Reshaping a minibinder against a DNA repair methyltransferase

The binder covers a patch of methylated-DNA--[protein]-cysteine S-methyltransferase made of two helices and their adjoining loops. Alanines and larger aliphatic side chains give this surface a mostly nonpolar character, interrupted by lysine and glutamate charges.

Target sequence: MSLTASTIDTPVGPFTAIAENDVLVSAGFRATPAEQREQLDPRRRSMPMTVVDDLGPITTALRGYFAGDVTALDTIEVDQPGGAFRTAAWKAMRAVPPGETITYGELAALAGTPGAGQAAGTACSQNRIALVVPCHRIVRTGGGLGGYFYGLDMKRRLLAHERGEGELA

Starting binder sequence: MQLEYFEQITPDQLRRFARVAGEPPGHSLAEAAEQIARFWRRSGPEFAPLADAFEELAERLRR

Modelled complex:
């Protein structure tokens, strides 16, 4: 029916979440709901959107994550339409525990297409729900970070935060 | 999903996948594949083909 959006301040900058009812459908390190609207799936881009101060349990969980409760995001319901491989890849990403990583090749194999690390990389770049669908936990073989839509400094900070190894700010 | 694609999965990768799936590490590769199958089975009916594929992998590994 309609979307609600909220932007919260975090130690690494503003973060905007967009929900349909109580289901998170887009989120990213964007300063405004208008910017984050560009990351909505096509079925939702034309839906009416109301900016609100708080998304209830979603924003509570996001604030908890940044405050150090790195498992707080596990309870957030998400809906991210995609093809069979990408939806499996995004689901598998959520199973990777905070502070842990798997490789792009491992993600591809777990999602049913062994040897397709490039397709796993595309699933990461196509992720519309940053942080809660944790593509930052997918890395290259040998320890290299690979890429991240919001920059490798952000990826490094999120991983360190999840490991208890650093300050986000 | 074809079983021949799973021939590229190493034993270490299979054990890591089972741990990602939230199960204690199994003693065998077949057990690891079964744990991954259970993960996909409980993830929703749209993932049933993946669950079936990892069950078939587990059966093949027992032979």
């Amino acid at each position: 029916m309609s979307l609600t959006a909220s932007t919260i301040d975090t130690p690494v900058g503003p973060f905007t979440a967009i929900a349909e009812n109580d289901v998170l459908v887009s989120a990213g390190f964007r300063a405004t709901p208008a910017e984050q609207r560009e990351q909505l799936d096509p079925r939702r881009r034309s839906m009416p959107m109301t900016v609100v101060d708080d998304l209830g349990p979603i924003t509570t969980a996001l604030r908890g994550y940044f405050a150090g409760d790195v498992t707080a995001l596990d309870t957030i319901e998400v809906d991210q339409p995609g093809g069979a491989f990408r939806t499996a890849a995004w689901k598998a990403m959520r199973a990777v525990p905070p502070g842990e990583t798997i490789t792009y090749g491992e993600l591809a194999a777990l999602a049913g297409t062994p040897g397709a690390g490039q397709a796993a990389g595309t699933a990461c770049s196509q992720n519309r729900i940053a942080l809660v669908v944790p593509c930052h936990r997918i890395v290259r073989t040998g320890g290299g970070l690979g890429g991240y839509f919001y920059g490798l400094d952000m990826k490094r900070r999120l991983l360190a935060h999840e490991r208890g190894e650093g300050e986000l700010a | 999903m074809q079983l021949e694609y799973f021939e590229q999965i190493t034993p270490d990768q299979l054990r890591r996948f089972a741990r990602v799936a939230g199960e204690p590490p199994g003693h065998s590769l077949a057990e690891a594949a079964e744990q991954i199958a259970r993960f996909w089975r409980r993830s929703g009916p749209e993932f049933a083909p993946l669950a079936d594929a990892f069950e078939e992998l587990a059966e093949r590994l027992r032979r």

The structures here are predictions, and every judgment of binding comes from computed assessment of their interfaces rather than from measurement.

The 63-residue binder has four helices. Its M1 and Y5 lie against target G112 and P114, respectively. On helix 2, R16 forms a salt bridge with target E106, F17 covers target E106, A109 and L110, and V20 meets target A95 and V96. Helix 3 sets F39, W40 and S43 along the target helix bearing A88 to A95, and helix 4 adds F47 and L50. Each variant is made from the incumbent, the best design so far, and its changes carry forward only if it replaces that incumbent.

R16H + W40F is predicted to diminish binding sharply. On helix 2, histidine touches target I102 but loses arginine's salt bridge to E106 and hydrogen bond to the T101 backbone. On helix 3, tryptophan spans target A88, K91, A92 and L110 and hydrogen-bonds to the L110 backbone, whereas phenylalanine, smaller and without a ring NH, keeps only the packing against L110. Either loss could be responsible.

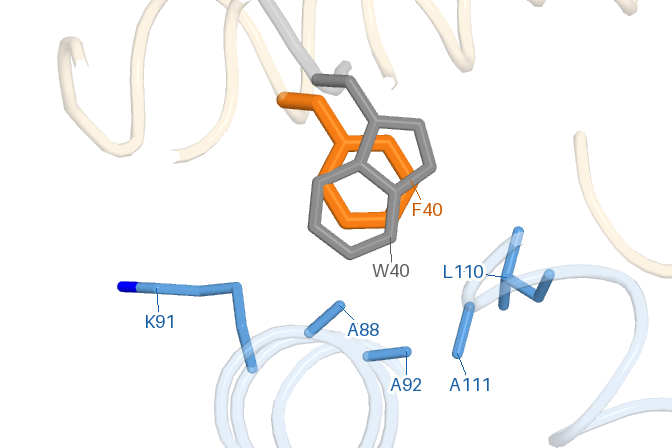
W40F beside target A88, K91, A92, L110 and A111, with the old side chain gray, the new one orange and target residues blue. Each close-up shows one of several predicted models, with close polar atoms joined by dashes; some don't hold up in repeat predictions, and the text doesn't count them.

Q2L leaves predicted binding about the same. Neither glutamine nor leucine at this helix 1 position keeps in contact with the target, so the added hydrophobic surface appears to have no partner here.

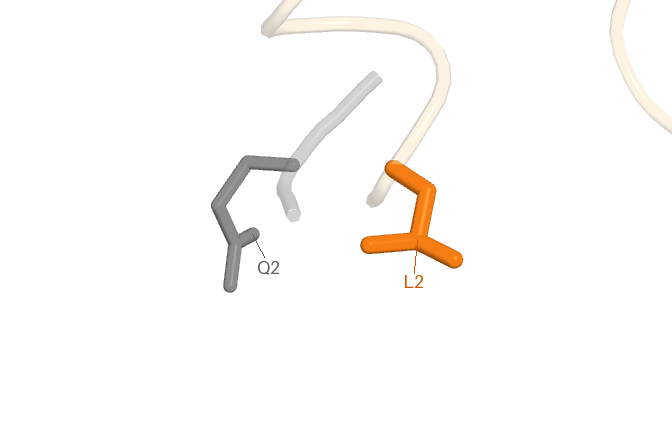
Q2L, with no target residue near enough to be drawn.

F47S, on helix 4, is predicted to diminish binding. The phenyl ring lies across target T87, A88 and K91, while serine only grazes K91. Binder S43 also trades its packing against K91 for a backbone hydrogen bond. A small polar side chain probably leaves too much of this surface uncovered, including the nonpolar stem of the lysine.

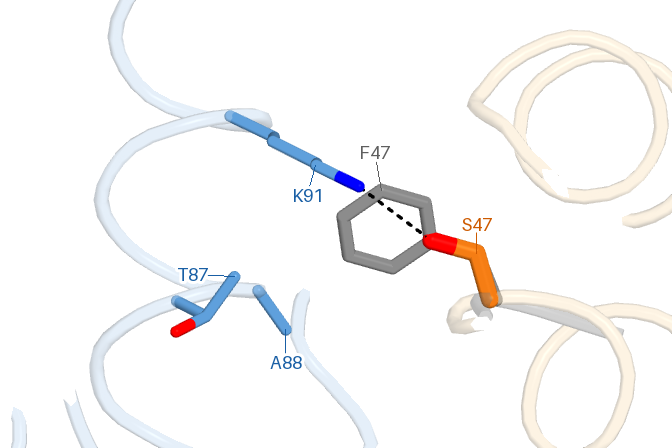
F47S with target T87, A88 and K91.

Q2L + F17V is predicted to boost binding, and it becomes the incumbent. Valine on helix 2 keeps target E106 and L110 but lets go of A109, while binder I36 gains contact with target L110 and binder F54 with target G112. L2 still has no lasting contact and is neutral alone, which points to F17V. In this setting, the smaller side chain may let its neighbors settle against the target.

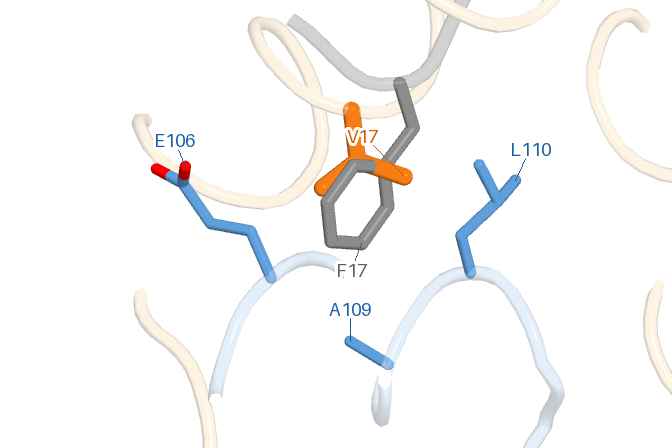
F17V with target E106, A109 and L110.

Q8K + I9M + W40F is predicted to diminish binding greatly. In the incumbent, Q8 on helix 1 meets target P114 and G115, and the loop residue I9 meets target A109 and P114. The variant cannot be placed reliably on the target, so its contacts are unknown. W40F again removes a broad ring and a hydrogen-bond donor, making it a suspect, though it is not isolated.

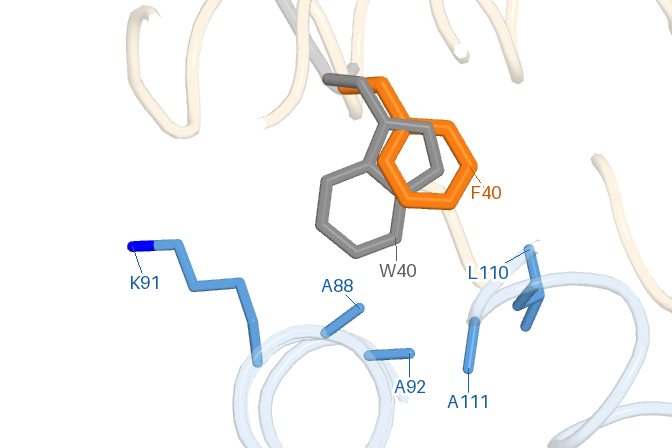
W40F near target A88, K91, A92 and L110.

With Q13M + F39D, predicted binding diminishes steeply. Methionine on helix 2 rests more fully against target E106 than glutamine does, but aspartate on helix 3 abandons the ring's contacts with target A92 and A95. Binder R16 and V17 also stop packing against E106. Alanine methyl groups offer nothing to a carboxylate, so F39D is a plausible cause.

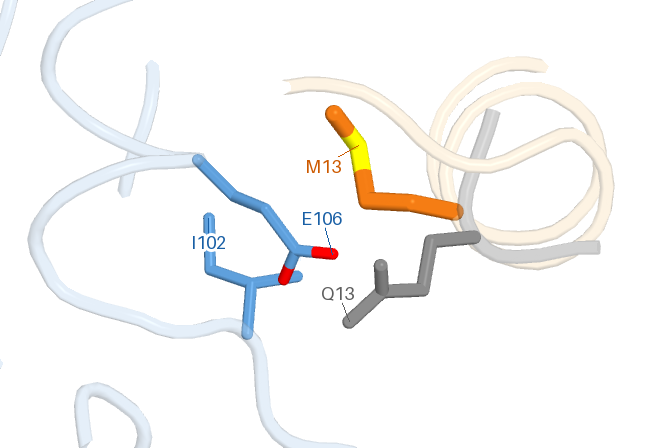
Q13M near target I102 and E106, with the old binder laid onto the new pose.

Q8D + V20G + I36L is predicted to diminish binding by a wide margin. Valine on helix 2 contacts target V96 and I102, whereas glycine merely skims A95 and P97. Aspartate loosens the hold of position 8 on target P114 and G115, while leucine at 36 retains target L110. Glycine both removes packing surface and tends to destabilize helices, although its share of the loss is uncertain.

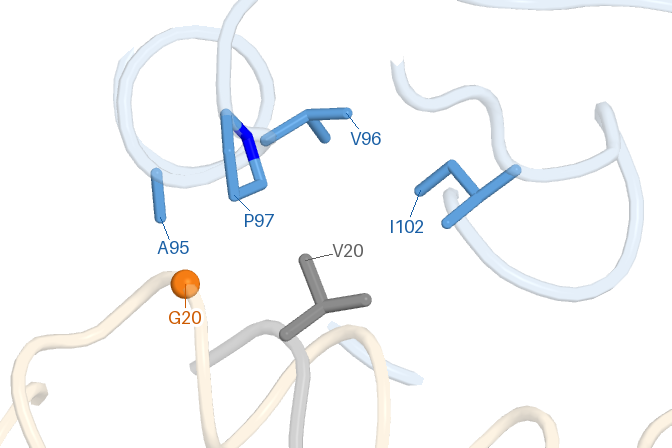
V20G with target A95, V96, P97 and I102.

The helix 3 change I36W is predicted to diminish binding. Tryptophan keeps target L110 and adds A95, and binder Y5, V17 and V20 gain contacts too, though binder F54 leaves target G112. These contacts do not readily explain the result; the large ring may crowd the binder's own helices.

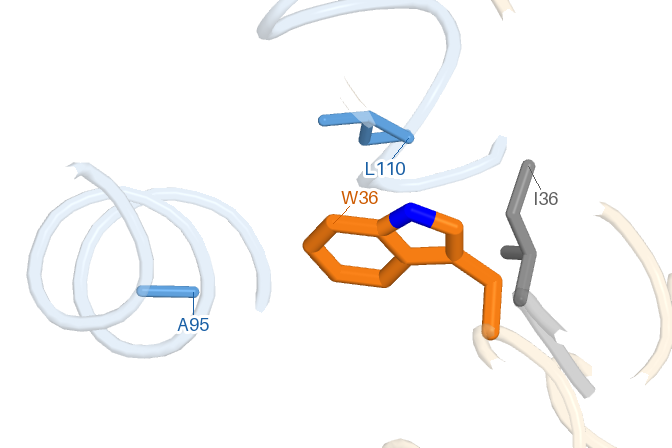
I36W with target A95 and L110.

L14R is predicted to boost binding strongly and is carried forward. Neither side chain at this helix 2 position holds a contact with the target. Elsewhere, binder L2 now reaches target P114, binder V20 and F54 reach target L110, and binder I9 leaves target A109. The benefit therefore seems indirect, perhaps through a shift in how the helices sit.

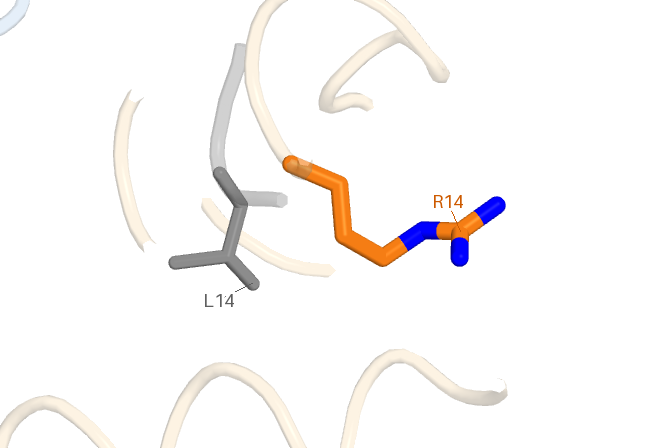
L14R, with the old binder laid onto the new pose and no target residue close enough to draw.

M1R + Q35E + F39Y is predicted to diminish binding severely. Arginine at the N terminus only brushes target T113 and P114, where methionine rests against P114. On helix 3, position 35 stays off the interface, and tyrosine gains a hydrogen bond to the target K91 backbone but loses A92. The new bond evidently does not offset the combined costs, which may include lost nonpolar packing.

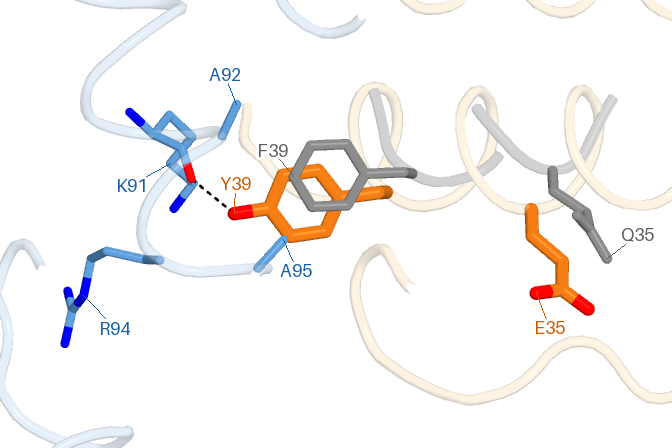
F39Y and Q35E with target K91, A92, R94 and A95.

R16S diminishes predicted binding. Serine still touches target E106 and hydrogen-bonds to it, but the salt bridge is gone. New contacts, including a hydrogen bond from binder R19 to the target T101 backbone, do not make up the difference. In this incumbent, arginine's charge or reach appears useful.

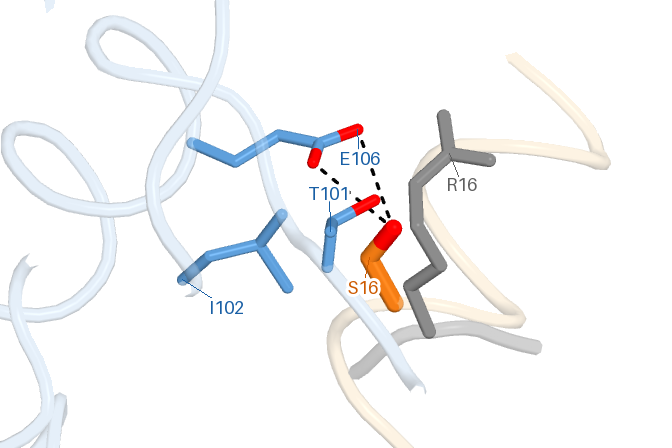
R16S with target T101, I102 and E106.

R16K + V17F + F47M is predicted to boost binding, and all three changes enter the incumbent. Lysine preserves the salt bridge to target E106 and lies against I102. The restored phenylalanine covers target E106 as well as L110. Methionine keeps target A88 and K91 while releasing T87, and binder E46 gains a salt bridge to K91 as F39 and S43 cease to pack there. No change can be credited alone, but the return of F17 suggests that the preferred size at that position depends on its surroundings.

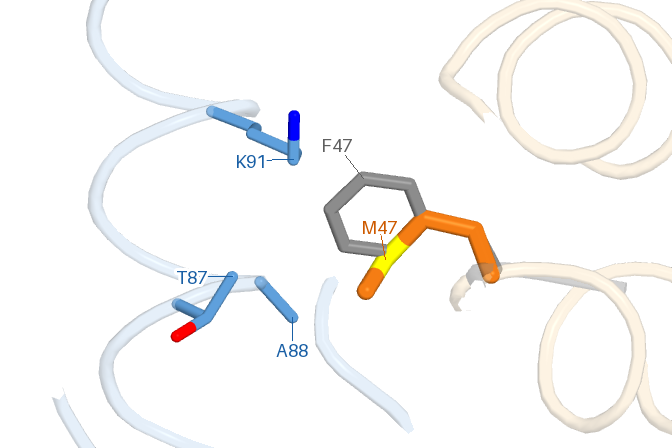
F47M with target T87, A88 and K91.

E46R + M47L, both on helix 4, makes little difference to predicted binding. Leucine covers target A88 and K91 as methionine does. Arginine loses the salt bridge to K91 and has only glancing contact with target G82 and T87. Unless the changes offset each other, that bridge contributes little, as is common for charge pairs exposed to water.

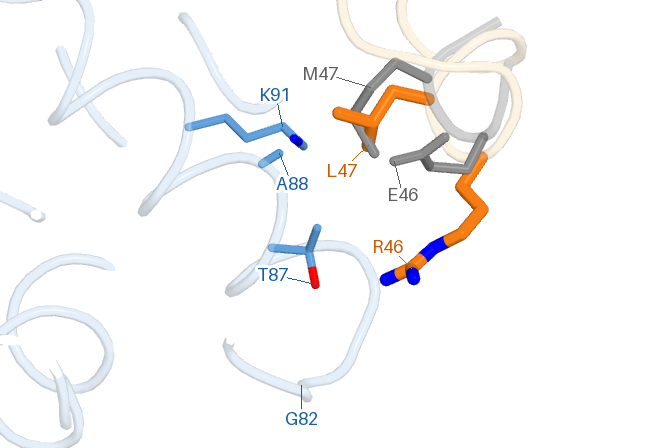
M47L and E46R with target G82, T87, A88 and K91.

L2K + K16I is predicted to diminish binding markedly. Binder L2 by now lies against target G112 and P114, and lysine scarcely reaches P114. Isoleucine at 16 keeps target I102 but cannot pair with E106. The variant thus puts a charge by a nonpolar loop and removes one beside an acid, and either could matter.

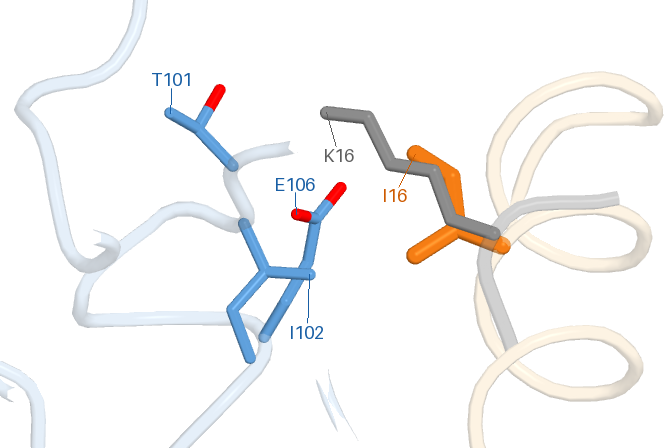
K16I with target T101, I102 and E106.

With V20I, predicted binding is essentially unchanged. Isoleucine retains target A95, V96 and L110 and extends to I102, but binder K16 loses its own contact with I102. The extra carbon appears to redistribute packing with no net gain.

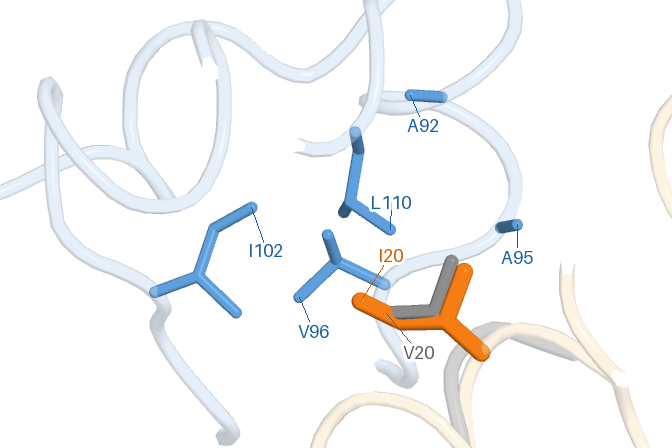
V20I with target A92, A95, V96, I102 and L110.

P24E + A32L is predicted to leave binding roughly level. Position 24, in a loop, and position 32, on helix 3, lack a lasting target contact before and after. Binder F6 picks up target A109 and binder M47 picks up target T87, without evident benefit.

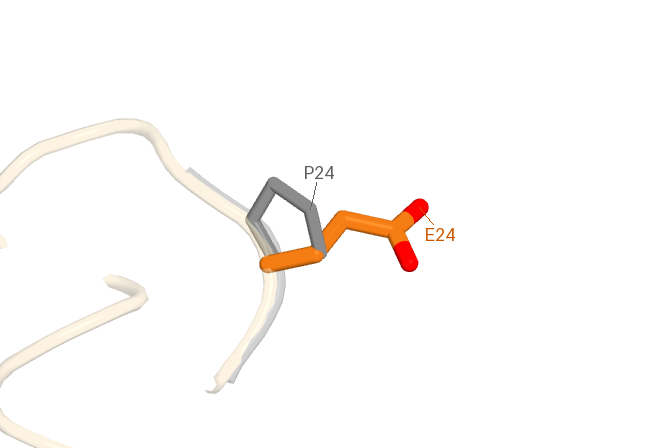
P24E, with no target residue within drawing distance.

F17H + M47L is predicted to diminish binding heavily. Histidine still meets target E106 and L110, and leucine still meets A88 and K91, although binder V20 loses target A95 and the bridge from binder E46 to target K91 breaks. Since M47L is tolerated alongside E46R, suspicion falls on F17H. Valine and phenylalanine are both nonpolar, whereas burying an imidazole against L110 probably costs favorable interactions with water.

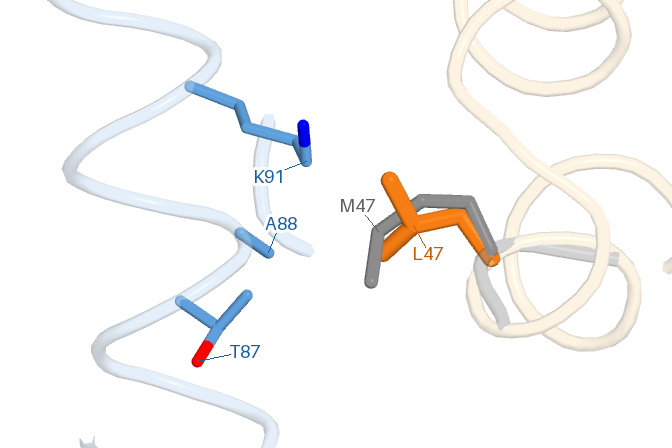
M47L with target T87, A88 and K91.

K16G has no appreciable effect on predicted binding. Glycine gives up both the contact with target I102 and the salt bridge to E106, so the contacts do not explain this tolerance. Despite the R16S result in an earlier incumbent, a positive charge here seems dispensable in this one. That also shifts suspicion in L2K + K16I toward L2K, or toward the branched shape of isoleucine.

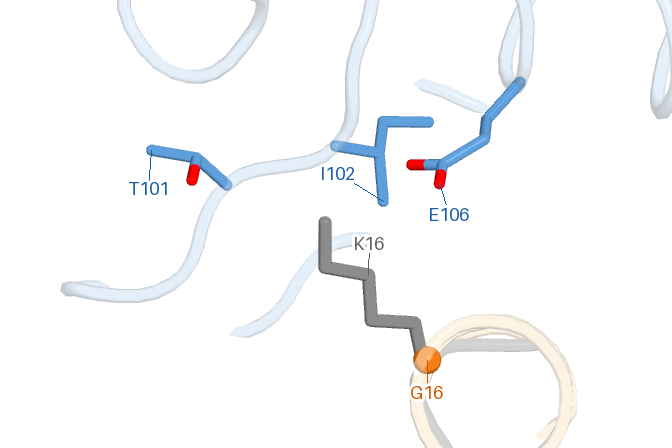
K16G with target T101, I102 and E106.

W40M + M47Y + L50D is predicted to diminish binding drastically, and no dependable placement on the target emerges. The changes remove the indole that spans both target helices, put a bulkier ring where methionine meets target A88 and K91, and introduce a charge where leucine meets target A111. Any of these could disrupt the nonpolar face of binder helices 3 and 4.

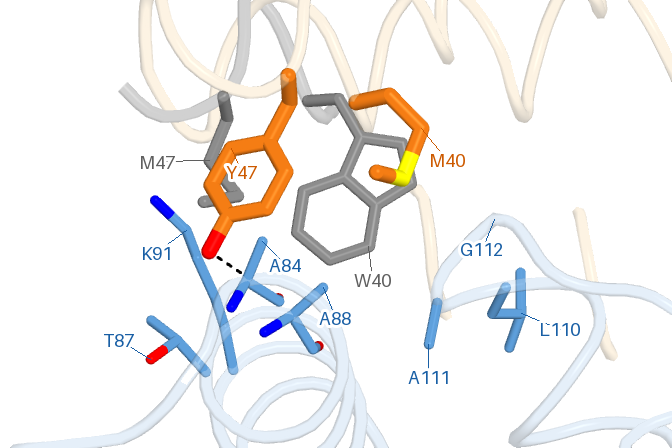
W40M and M47Y near target T87, A88, K91, L110 and A111.

The best design overall carries Q2L + L14R + R16K + F47M, with position 17 back at phenylalanine. It is predicted to bind far better than the starting design, and its interface is modelled with confidence.

Final binder sequence: MLLEYFEQITPDQRRKFARVAGEPPGHSLAEAAEQIARFWRRSGPEMAPLADAFEELAERLRR

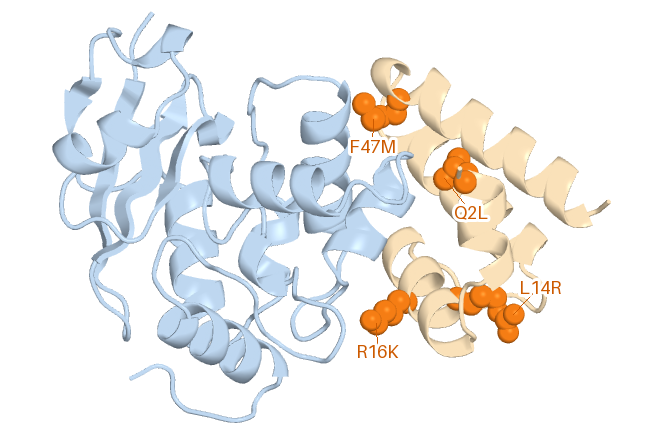
The whole final complex, with the target pale blue, the binder pale orange and side chains that differ from the start as orange spheres.

Against this target, the predictions favor nonpolar coverage of L110 and of the alanines at 88, 92 and 95. Binder W40 spans that surface and hydrogen-bonds to the L110 backbone. Every variant replacing it fares far worse, though always with other changes present. Around it, the favored binder residues are phenylalanine or valine at 17, valine or isoleucine at 20, isoleucine rather than tryptophan at 36, and phenylalanine at 39. Position 47 suits a sizable hydrophobic side chain against target A88 and K91, while binder L2, L50 and F54 extend the coverage over target A111, G112 and P114.

Charge pairs look more negotiable. The final model joins binder K16, R19 and E46 to target E106, E100 and K91, respectively, but the K16 and E46 bridges can each be lost with little predicted cost. Arginine at binder position 14 is strongly favored despite having no steady partner on the target. The predictions argue mainly against small, polar or charged replacements in the nonpolar face, and against assuming that a bulkier residue or an extra contact will improve the fit.